User: What surface does the binder cover on this L,D-transpeptidase from Cyanobacteriota?

Target: MQLRSLLLTAALGLGALATVPVQAETSIQISLKDRYLTLLDDGQVIGKYPVAIGAPESPTPAGSYAVTKMDPQPVYHKKGKVIAPGPNNPVGVRYVAYVQIGTGEYAIHGTAWPNWVKLRAAVSLGCIRMLNSDVIQVYNRIKVGTPVVVTN

Starting binder: ESELEREFKRLMKKMSELKEALEEKVAAAASSSPEGIIRISDEYVKELRELRREYKRFKRRVESSGSKTEETKAFMEKMEDFFEQYYDEY

Computed backbone of the complex, before any changes:
């Protein structure tokens, strides 16, 4: 007796149960070793982007996190400066927070200085910097709660 | 020239050299392996961090001397702006 006939009957029943909609759940993986951000959709790589990371004295903390806040038009507030959204803004065109540790908020964001990202430099206070075009692509595929896994 | 004046001129020259070198490092990295890019980058950042340490020492000396000329103020503003692009605190 071929198990194929039982599998067909079970597959129709299990097919209905196994056809629970596979949510296109995106996730983010950041390699501090390789200095890349990988965007995954249901386990499939849909984007891989160079990043700048935390400087040696202010390292990006490894861990398993999730997107906590998204801002499509971040305003920069630092050192008495208020800088409007855009490519001249130090955080660039998008801001995606993923963890608060003490008073420090860690985020993925754009930049006014693309050369640091092109060089994959360890220069930030711990945030992940991306090219503005790249962070827009990531921003458009994620939501609050999207997993962000940071590894050494 | 004074010791402070000699020091800020030395730091200003190092800053200018690092600013110019950044474009060259990016160009070199564009033709490098992933490991090569990171090596080029980390070597540059090491020089940047050393300059930052030297600037912090200079800044303390200026503060303790009470000798803050317009030239020294302008230099310190340039150095602060130069380092801002590295240390994004947002």
């Amino acid at each position: 007796m071929q198990l194929r006939s039982l599998l067909l009957t079970a597959a129709l029943g299990l097919g209905a149960l196994a056809t629970v909609p596979v949510q296109a759940e995106t996730s983010i993986q950041i390699s501090l070793k390789d200095r890349y951000l990988t965007l995954l959709d249901d386990g499939q790589v849909i984007g891989k982007y160079p990043v700048a990371i935390g400087a040696p004295e202010s390292p990006t903390p490894a861990g398993s996190y999730a997107v906590t806040k998204m801002d499509p038009q971040p305003v920069y507030h630092k050192k008495g400066k208020v800088i409007a959204p855009g490519p001249n803004n130090p955080v660039g065109v998008r801001y995606v927070a993923y963890v608060q540790i003490g008073t420090g908020e860690y985020a993925i964001h754009g930049t006014a200085w693309p050369n640091w990202v092109k060089l994959r430099a360890a220069v930030s206070l711990g945030c992940i910097r991306m090219l503005n075009s790249d962070v827009i692509q990531v921003y458009n595929r994620i939501k609050v709660g999207t997993p962000v896994v940071v590894t050494n | 020239e004074s010791e402070l004046e000699r020091e800020f001129k030395r730091l200003m020259k190092k800053m200018s050299e690092l600013k110019e070198a950044l474009e060259e490092k990016v160009a070199a990295a564009a033709s490098s392996s992933p490991e090569g890019i990171i090596r080029i980058s980390d070597e540059y950042v090491k020089e940047l961090r050393e300059l930052r340490r030297e600037y912090k020492r200079f800044k303390r000396r200026v503060e303790s001397s009470g000798s803050k000329t317009e030239e020294t103020k302008a230099f310190m503003e340039k150095m602060e702006d130069f380092f801002e692009q590295y240390y994004d605190e947002y």

Advisor: It covers the target's short helix carrying N115, W116 and L119, the following loop from R120 to C127, and strand residues including R35, Y76 and R129. The binder uses three helices and a C-terminal tail. All structures and rankings here are computed predictions, not measurements.

User: What does E84L/E89H do in the first round?

Advisor: The ranking is about unchanged, so the start remains the working design. Helix 3 gives up the salt bridge from E84 to target K81, while tail position 89 trades target K78 and L125 for Y76.

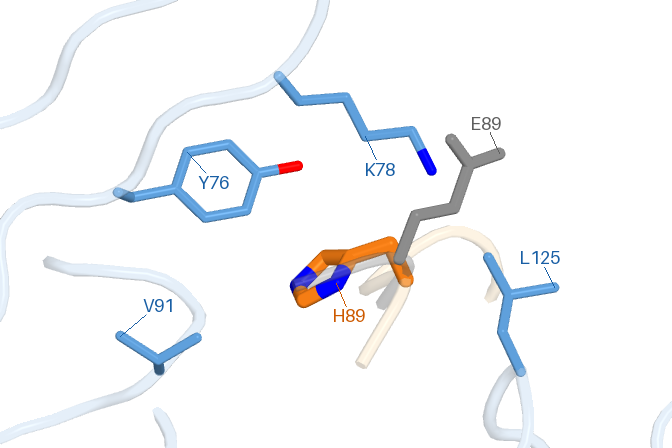
E89H near target Y76, K78 and L125, with the old side chain gray, the new orange and the target blue. The close-ups each come from a single predicted structure, whose polar contacts are dashed; only those that persist from model to model count as bonds in the text.

User: And Y86V/Y87H, at the end of helix 3?

Advisor: It ranks higher and becomes the working design. Valine keeps tyrosine's contacts with target W116 and V123 and its backbone hydrogen bond to R129, so a large ring seems unnecessary. Position 87 stops leaning on target L125 and hydrogen-bonds to the V123 backbone. Either change could be responsible.

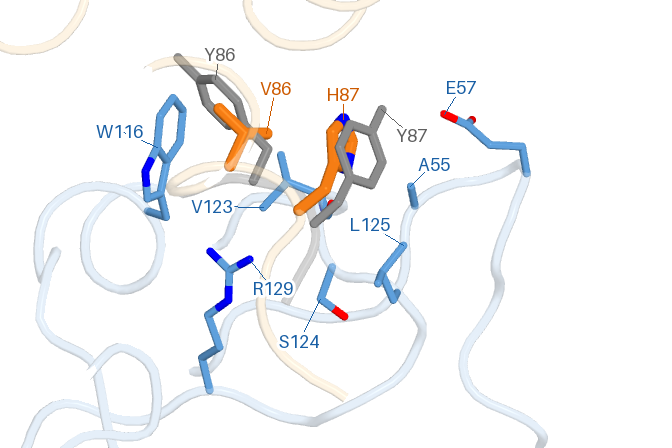
Y86V/Y87H with target W116, V123, L125 and R129.

User: What about L22I/E23R/E84L/Y90D?

Advisor: That ranks lower. In helix 1, position 22 shifts from target N115 toward L119, and R23 finds no lasting partner. L84 exchanges the salt bridge for contact with target W113. At the tail's tip, aspartate loses tyrosine's contact with target C127, plausibly because it is short and prefers water.

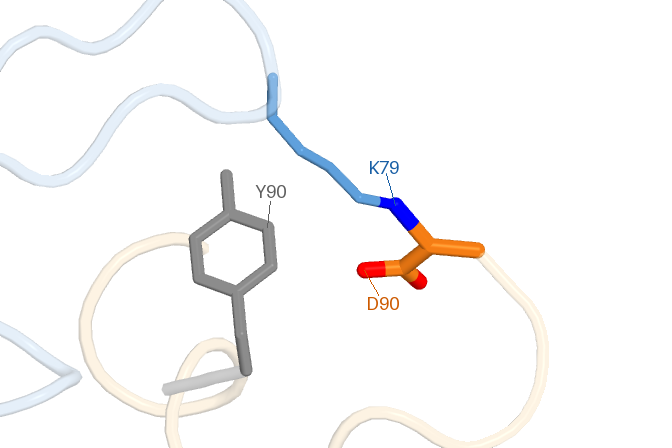
Y90D near target K79, with the old binder superimposed on the new pose.

User: How do two rings in helix 1, L22F/K25F, fare?

Advisor: The pair ranks lower. F22 adds target L119 to leucine's contacts, while F25 only grazes it. Binder Y44 loses L119 and H87 loses its hydrogen bond, suggesting that the bulk disturbs the fit elsewhere.

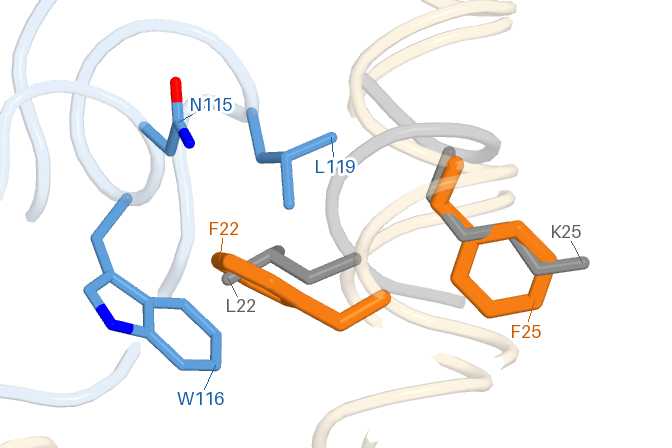
L22F/K25F beside target N115, W116 and L119.

User: And I37Y/Y44E in helix 2?

Advisor: It ranks far lower, and the binder cannot be placed reliably. Previously I37 rested against target R120, and Y44 against W116 and L119. A charge facing that nonpolar pair could be costly, as could a bulkier residue at 37, but both explanations are conjecture.

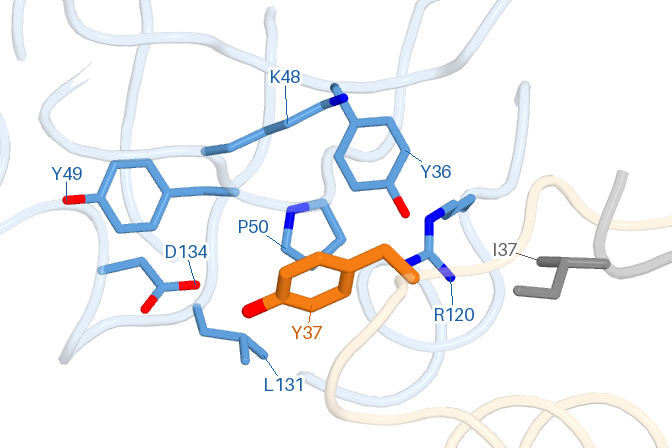
I37Y near target Y36 and R120, with the variant overlaid on the earlier pose.

User: Next, Y44L/K68E/H87F/E89P?

Advisor: It ranks about level and is not kept. L44 only brushes target W116 and L119, F87 touches V123 without the hydrogen bond, and loop position 68 stays off the interface. P89 gains target P90, W113 and a backbone hydrogen bond to R129, perhaps offsetting the losses.

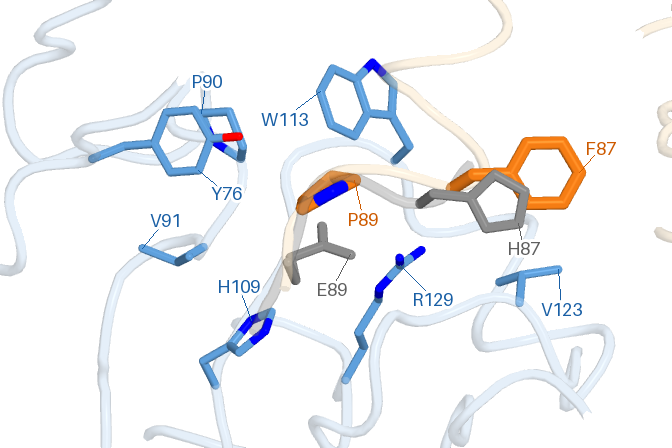
E89P/H87F among target P90, W113, V123 and R129.

User: What happens with K25W/I37D?

Advisor: The design ranks far lower. W25 settles against target L119, but D37 hardly reaches R120 despite their opposite charges. Binder I38 loses target R35, and binder R39 comes close to that like charge. Position 37 may need nonpolar contact with the arginine's stem more than a negative charge.

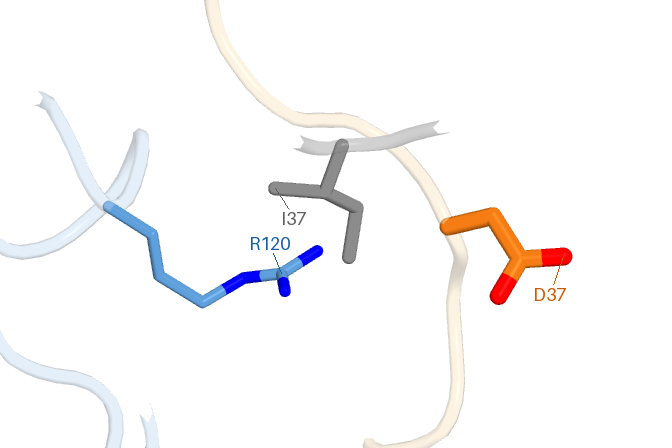
I37D beside target R120, with the old binder aligned to the new pose.

User: And I38L/S64T/Q85E/E89P?

Advisor: The ranking holds steady, and the working design stays. In helix 2, L38 still meets target R35 and position 64 remains out of contact. E85 adds a hydrogen bond to target W116, and P89 reaches Y76, without any net benefit.

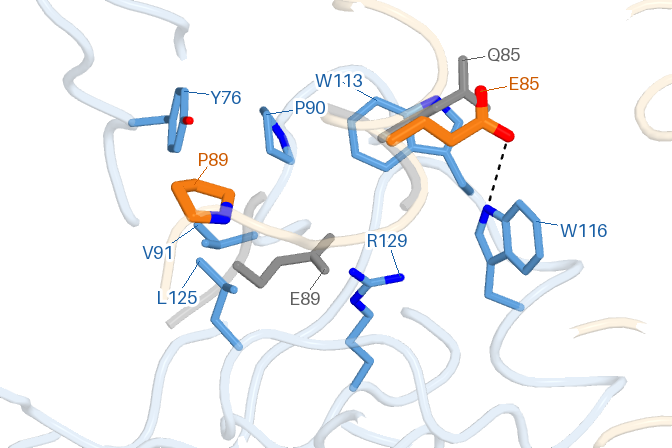
E89P/Q85E with target Y76, W113 and W116.

User: How does A29P/R49K do?

Advisor: It ranks lower. In helix 2, lysine keeps the salt bridge to target E57 but loses arginine's contact with P56. Position 29 loses its light touch on target L119, and proline may distort helix 1. The hydrogen bonds from binder V86 and H87 also disappear.

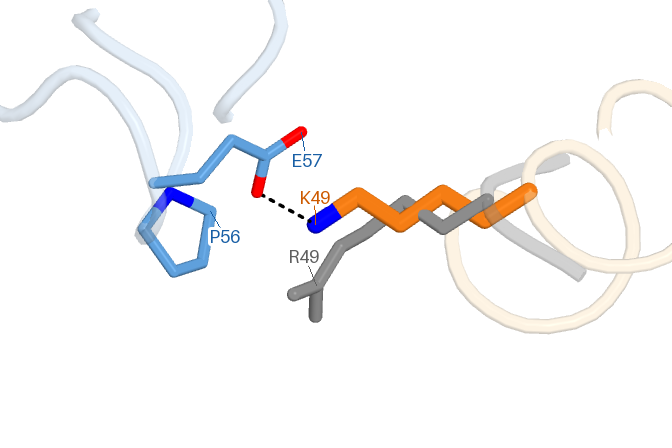
R49K facing target P56 and E57.

User: What about V26A/A30V/D88G/E89P?

Advisor: This one ranks higher, and all four changes enter the working design. In helix 1, A26 keeps target N115 but releases K118, and V30 stays clear of the target. In the tail, G88 makes only glancing contacts, P89 lies against target Y76 and P90, and binder Y90 gains target V91. Flexible glycine beside rigid proline may help seat the tail, though E89P also appeared in two level rounds.

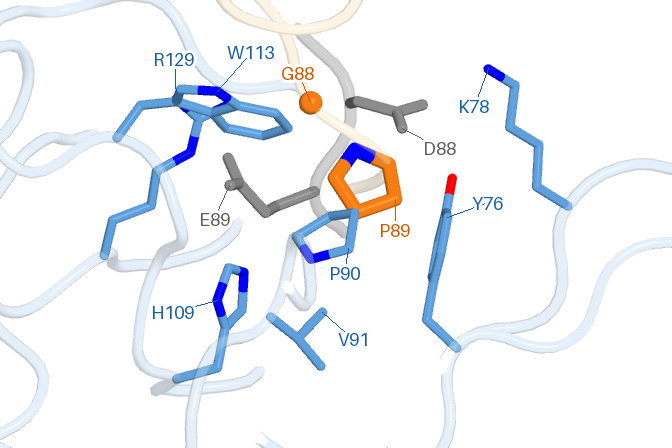
E89P/D88G near target Y76, P90 and R129.

User: And P34G/E84V?

Advisor: Together they rank far lower. Binder P34, early in helix 2, sits against target Y36. Glycine loses that contact, and binder I37 loses target R120. Position 84 is marginal before and after, so the missing proline ring is the likelier cause.

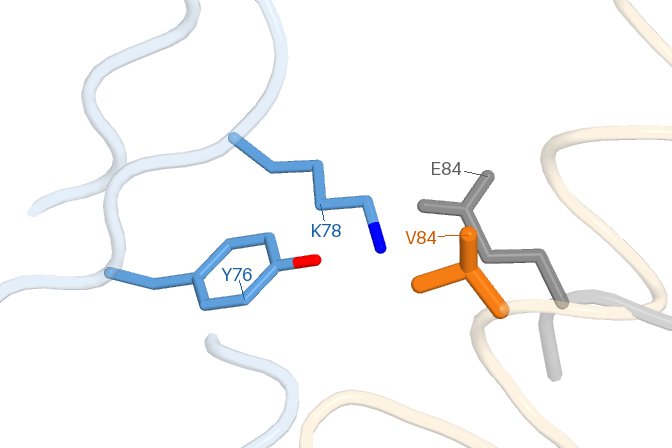
E84V near target Y76 and K78.

User: What comes of L22A/A26L/Y44M/Y90F?

Advisor: The set ranks lower. A22 loses target N115 and W116, and M44 loses L119, although L26 adds K118 and L119. F90 keeps tyrosine's contacts with target V91, Y95 and C127 and its backbone bond to L125. That points toward the thinner cover on the target's helix.

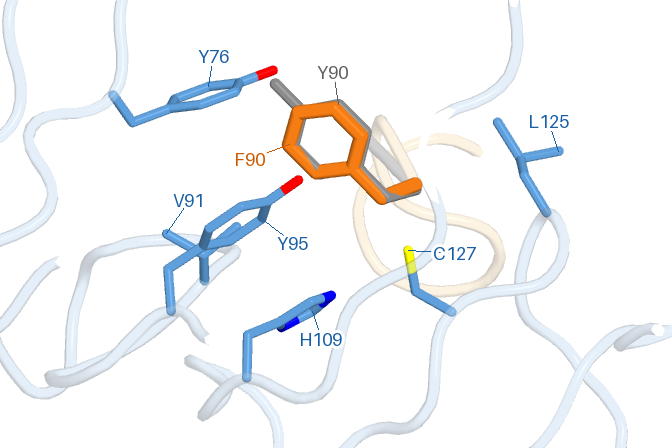
Y90F among target V91, Y95, L125 and C127.

User: And A26K/R49M?

Advisor: This variant ranks lower. K26 touches target N115 as alanine did, but brings a positive charge near K118. Neutral M49 still meets target E57, yet cannot form the salt bridge and loses P56, a plausible cost.

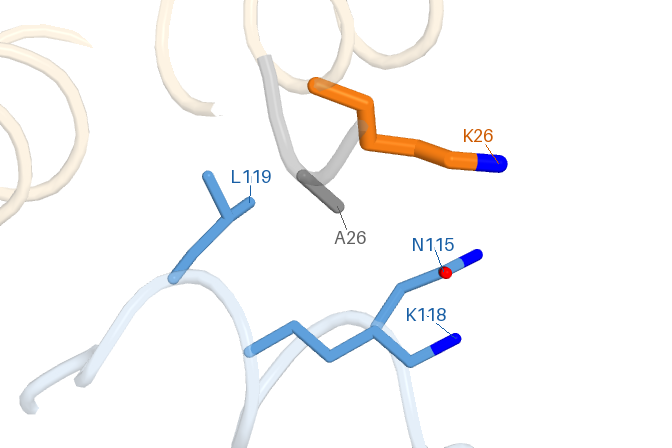
A26K beside target N115, K118 and L119.

User: How about P34E/Y44F?

Advisor: It ranks far lower. E34 leaves target Y36, and F44 keeps W116 but not L119. Binder I37 also loses target L119 and R120. As with glycine, replacing proline may unseat this end of helix 2, though the lost hydroxyl at 44 could contribute.

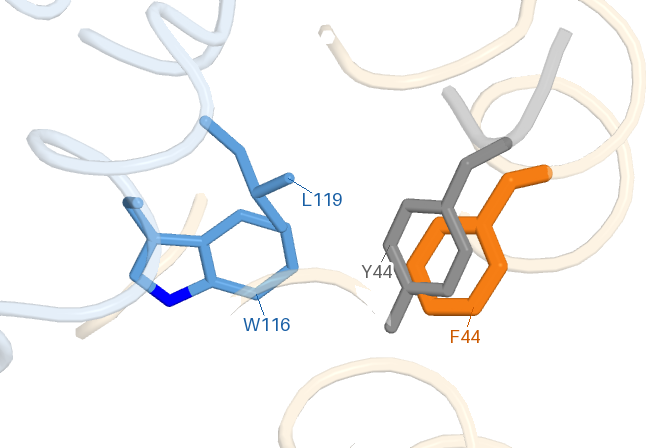
Y44F with target W116 and L119.

User: What does L22Y/E23K do?

Advisor: It ranks lower. Y22 meets target N115 and W116 just as leucine does, K23 loses a faint contact with N115, and binder Y44 loses target L119. These small shifts do not clearly explain the result.

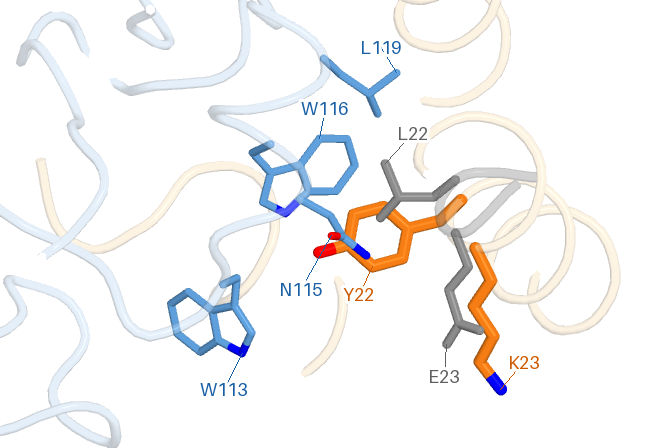
L22Y/E23K near target N115 and W116.

User: And E23S/A26S/F82K/Y90H?

Advisor: That combination ranks far lower. The serines have little or no contact with target N115, and K82 in helix 3 loses a slight touch on W116. H90 adds target H109 but drops the backbone bond to L125, and binder V86 and H87 lose hydrogen bonds too. Replacing F82 with a charge may also destabilize the binder's fold.

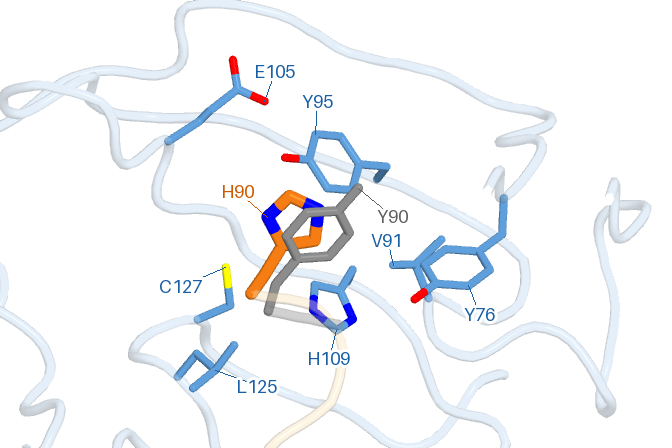
Y90H among target Y95, H109, L125 and C127.

User: What about E84I/Q85R?

Advisor: The result ranks lower. I84 loses faint contacts with target Y76 and K78, while R85 keeps W113 and adds a backbone hydrogen bond to W116. The contacts offer no clear reason, though added positive charge near target K78 and R129 might be unfavorable.

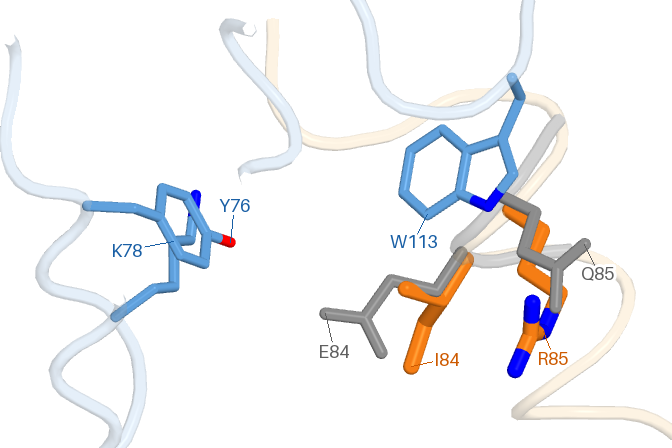
Q85R/E84I near target Y76, K78 and W113.

User: Which design comes out best overall?

Advisor: The one carrying V26A/A30V/Y86V/Y87H/D88G/E89P, which ranks higher than the start and has a confidently predicted interface.

Its sequence is: ESELEREFKRLMKKMSELKEALEEKAAAAVSSSPEGIIRISDEYVKELRELRREYKRFKRRVESSGSKTEETKAFMEKMEDFFEQVHGPY

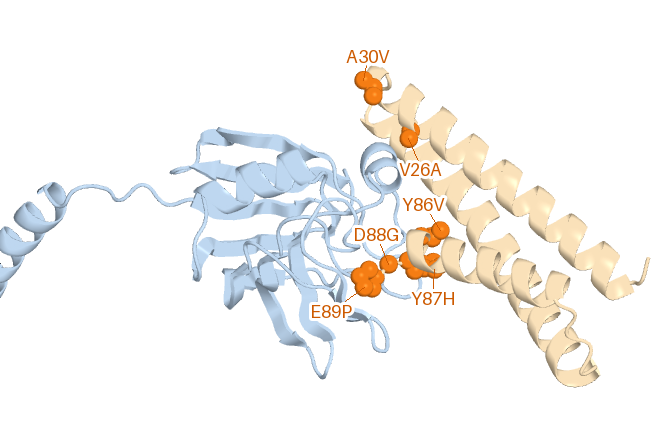
The final complex, with the target pale blue, the binder pale orange and side chains that differ from the start as orange spheres.

User: So what does this target want from a binder?

Advisor: The predictions favor nonpolar cover for target W116 and L119, supplied by binder L22, Y44 and V86, with a small residue at 26. Along helix 2 they favor proline at 34 against target Y36, isoleucine at 37 against L119 and R120, and arginine at 49 for both P56 and E57. Binder S41 hydrogen-bonds to the target's L119 backbone and D42 pairs with target R35, though neither is varied.

Toward the C-terminus, the favored arrangement has histidine at 87 bonding to the target's V123 backbone, glycine and proline at 88 and 89, and tyrosine at 90 against target V91, Y95 and C127.

The largest predicted losses accompany replacing binder P34 or I37, or putting a charge at 44 or 82. Rings at 22 and polar replacements at 90 also look best avoided. Every round combines changes, so these preferences are inferences, and any gain in affinity is only predicted.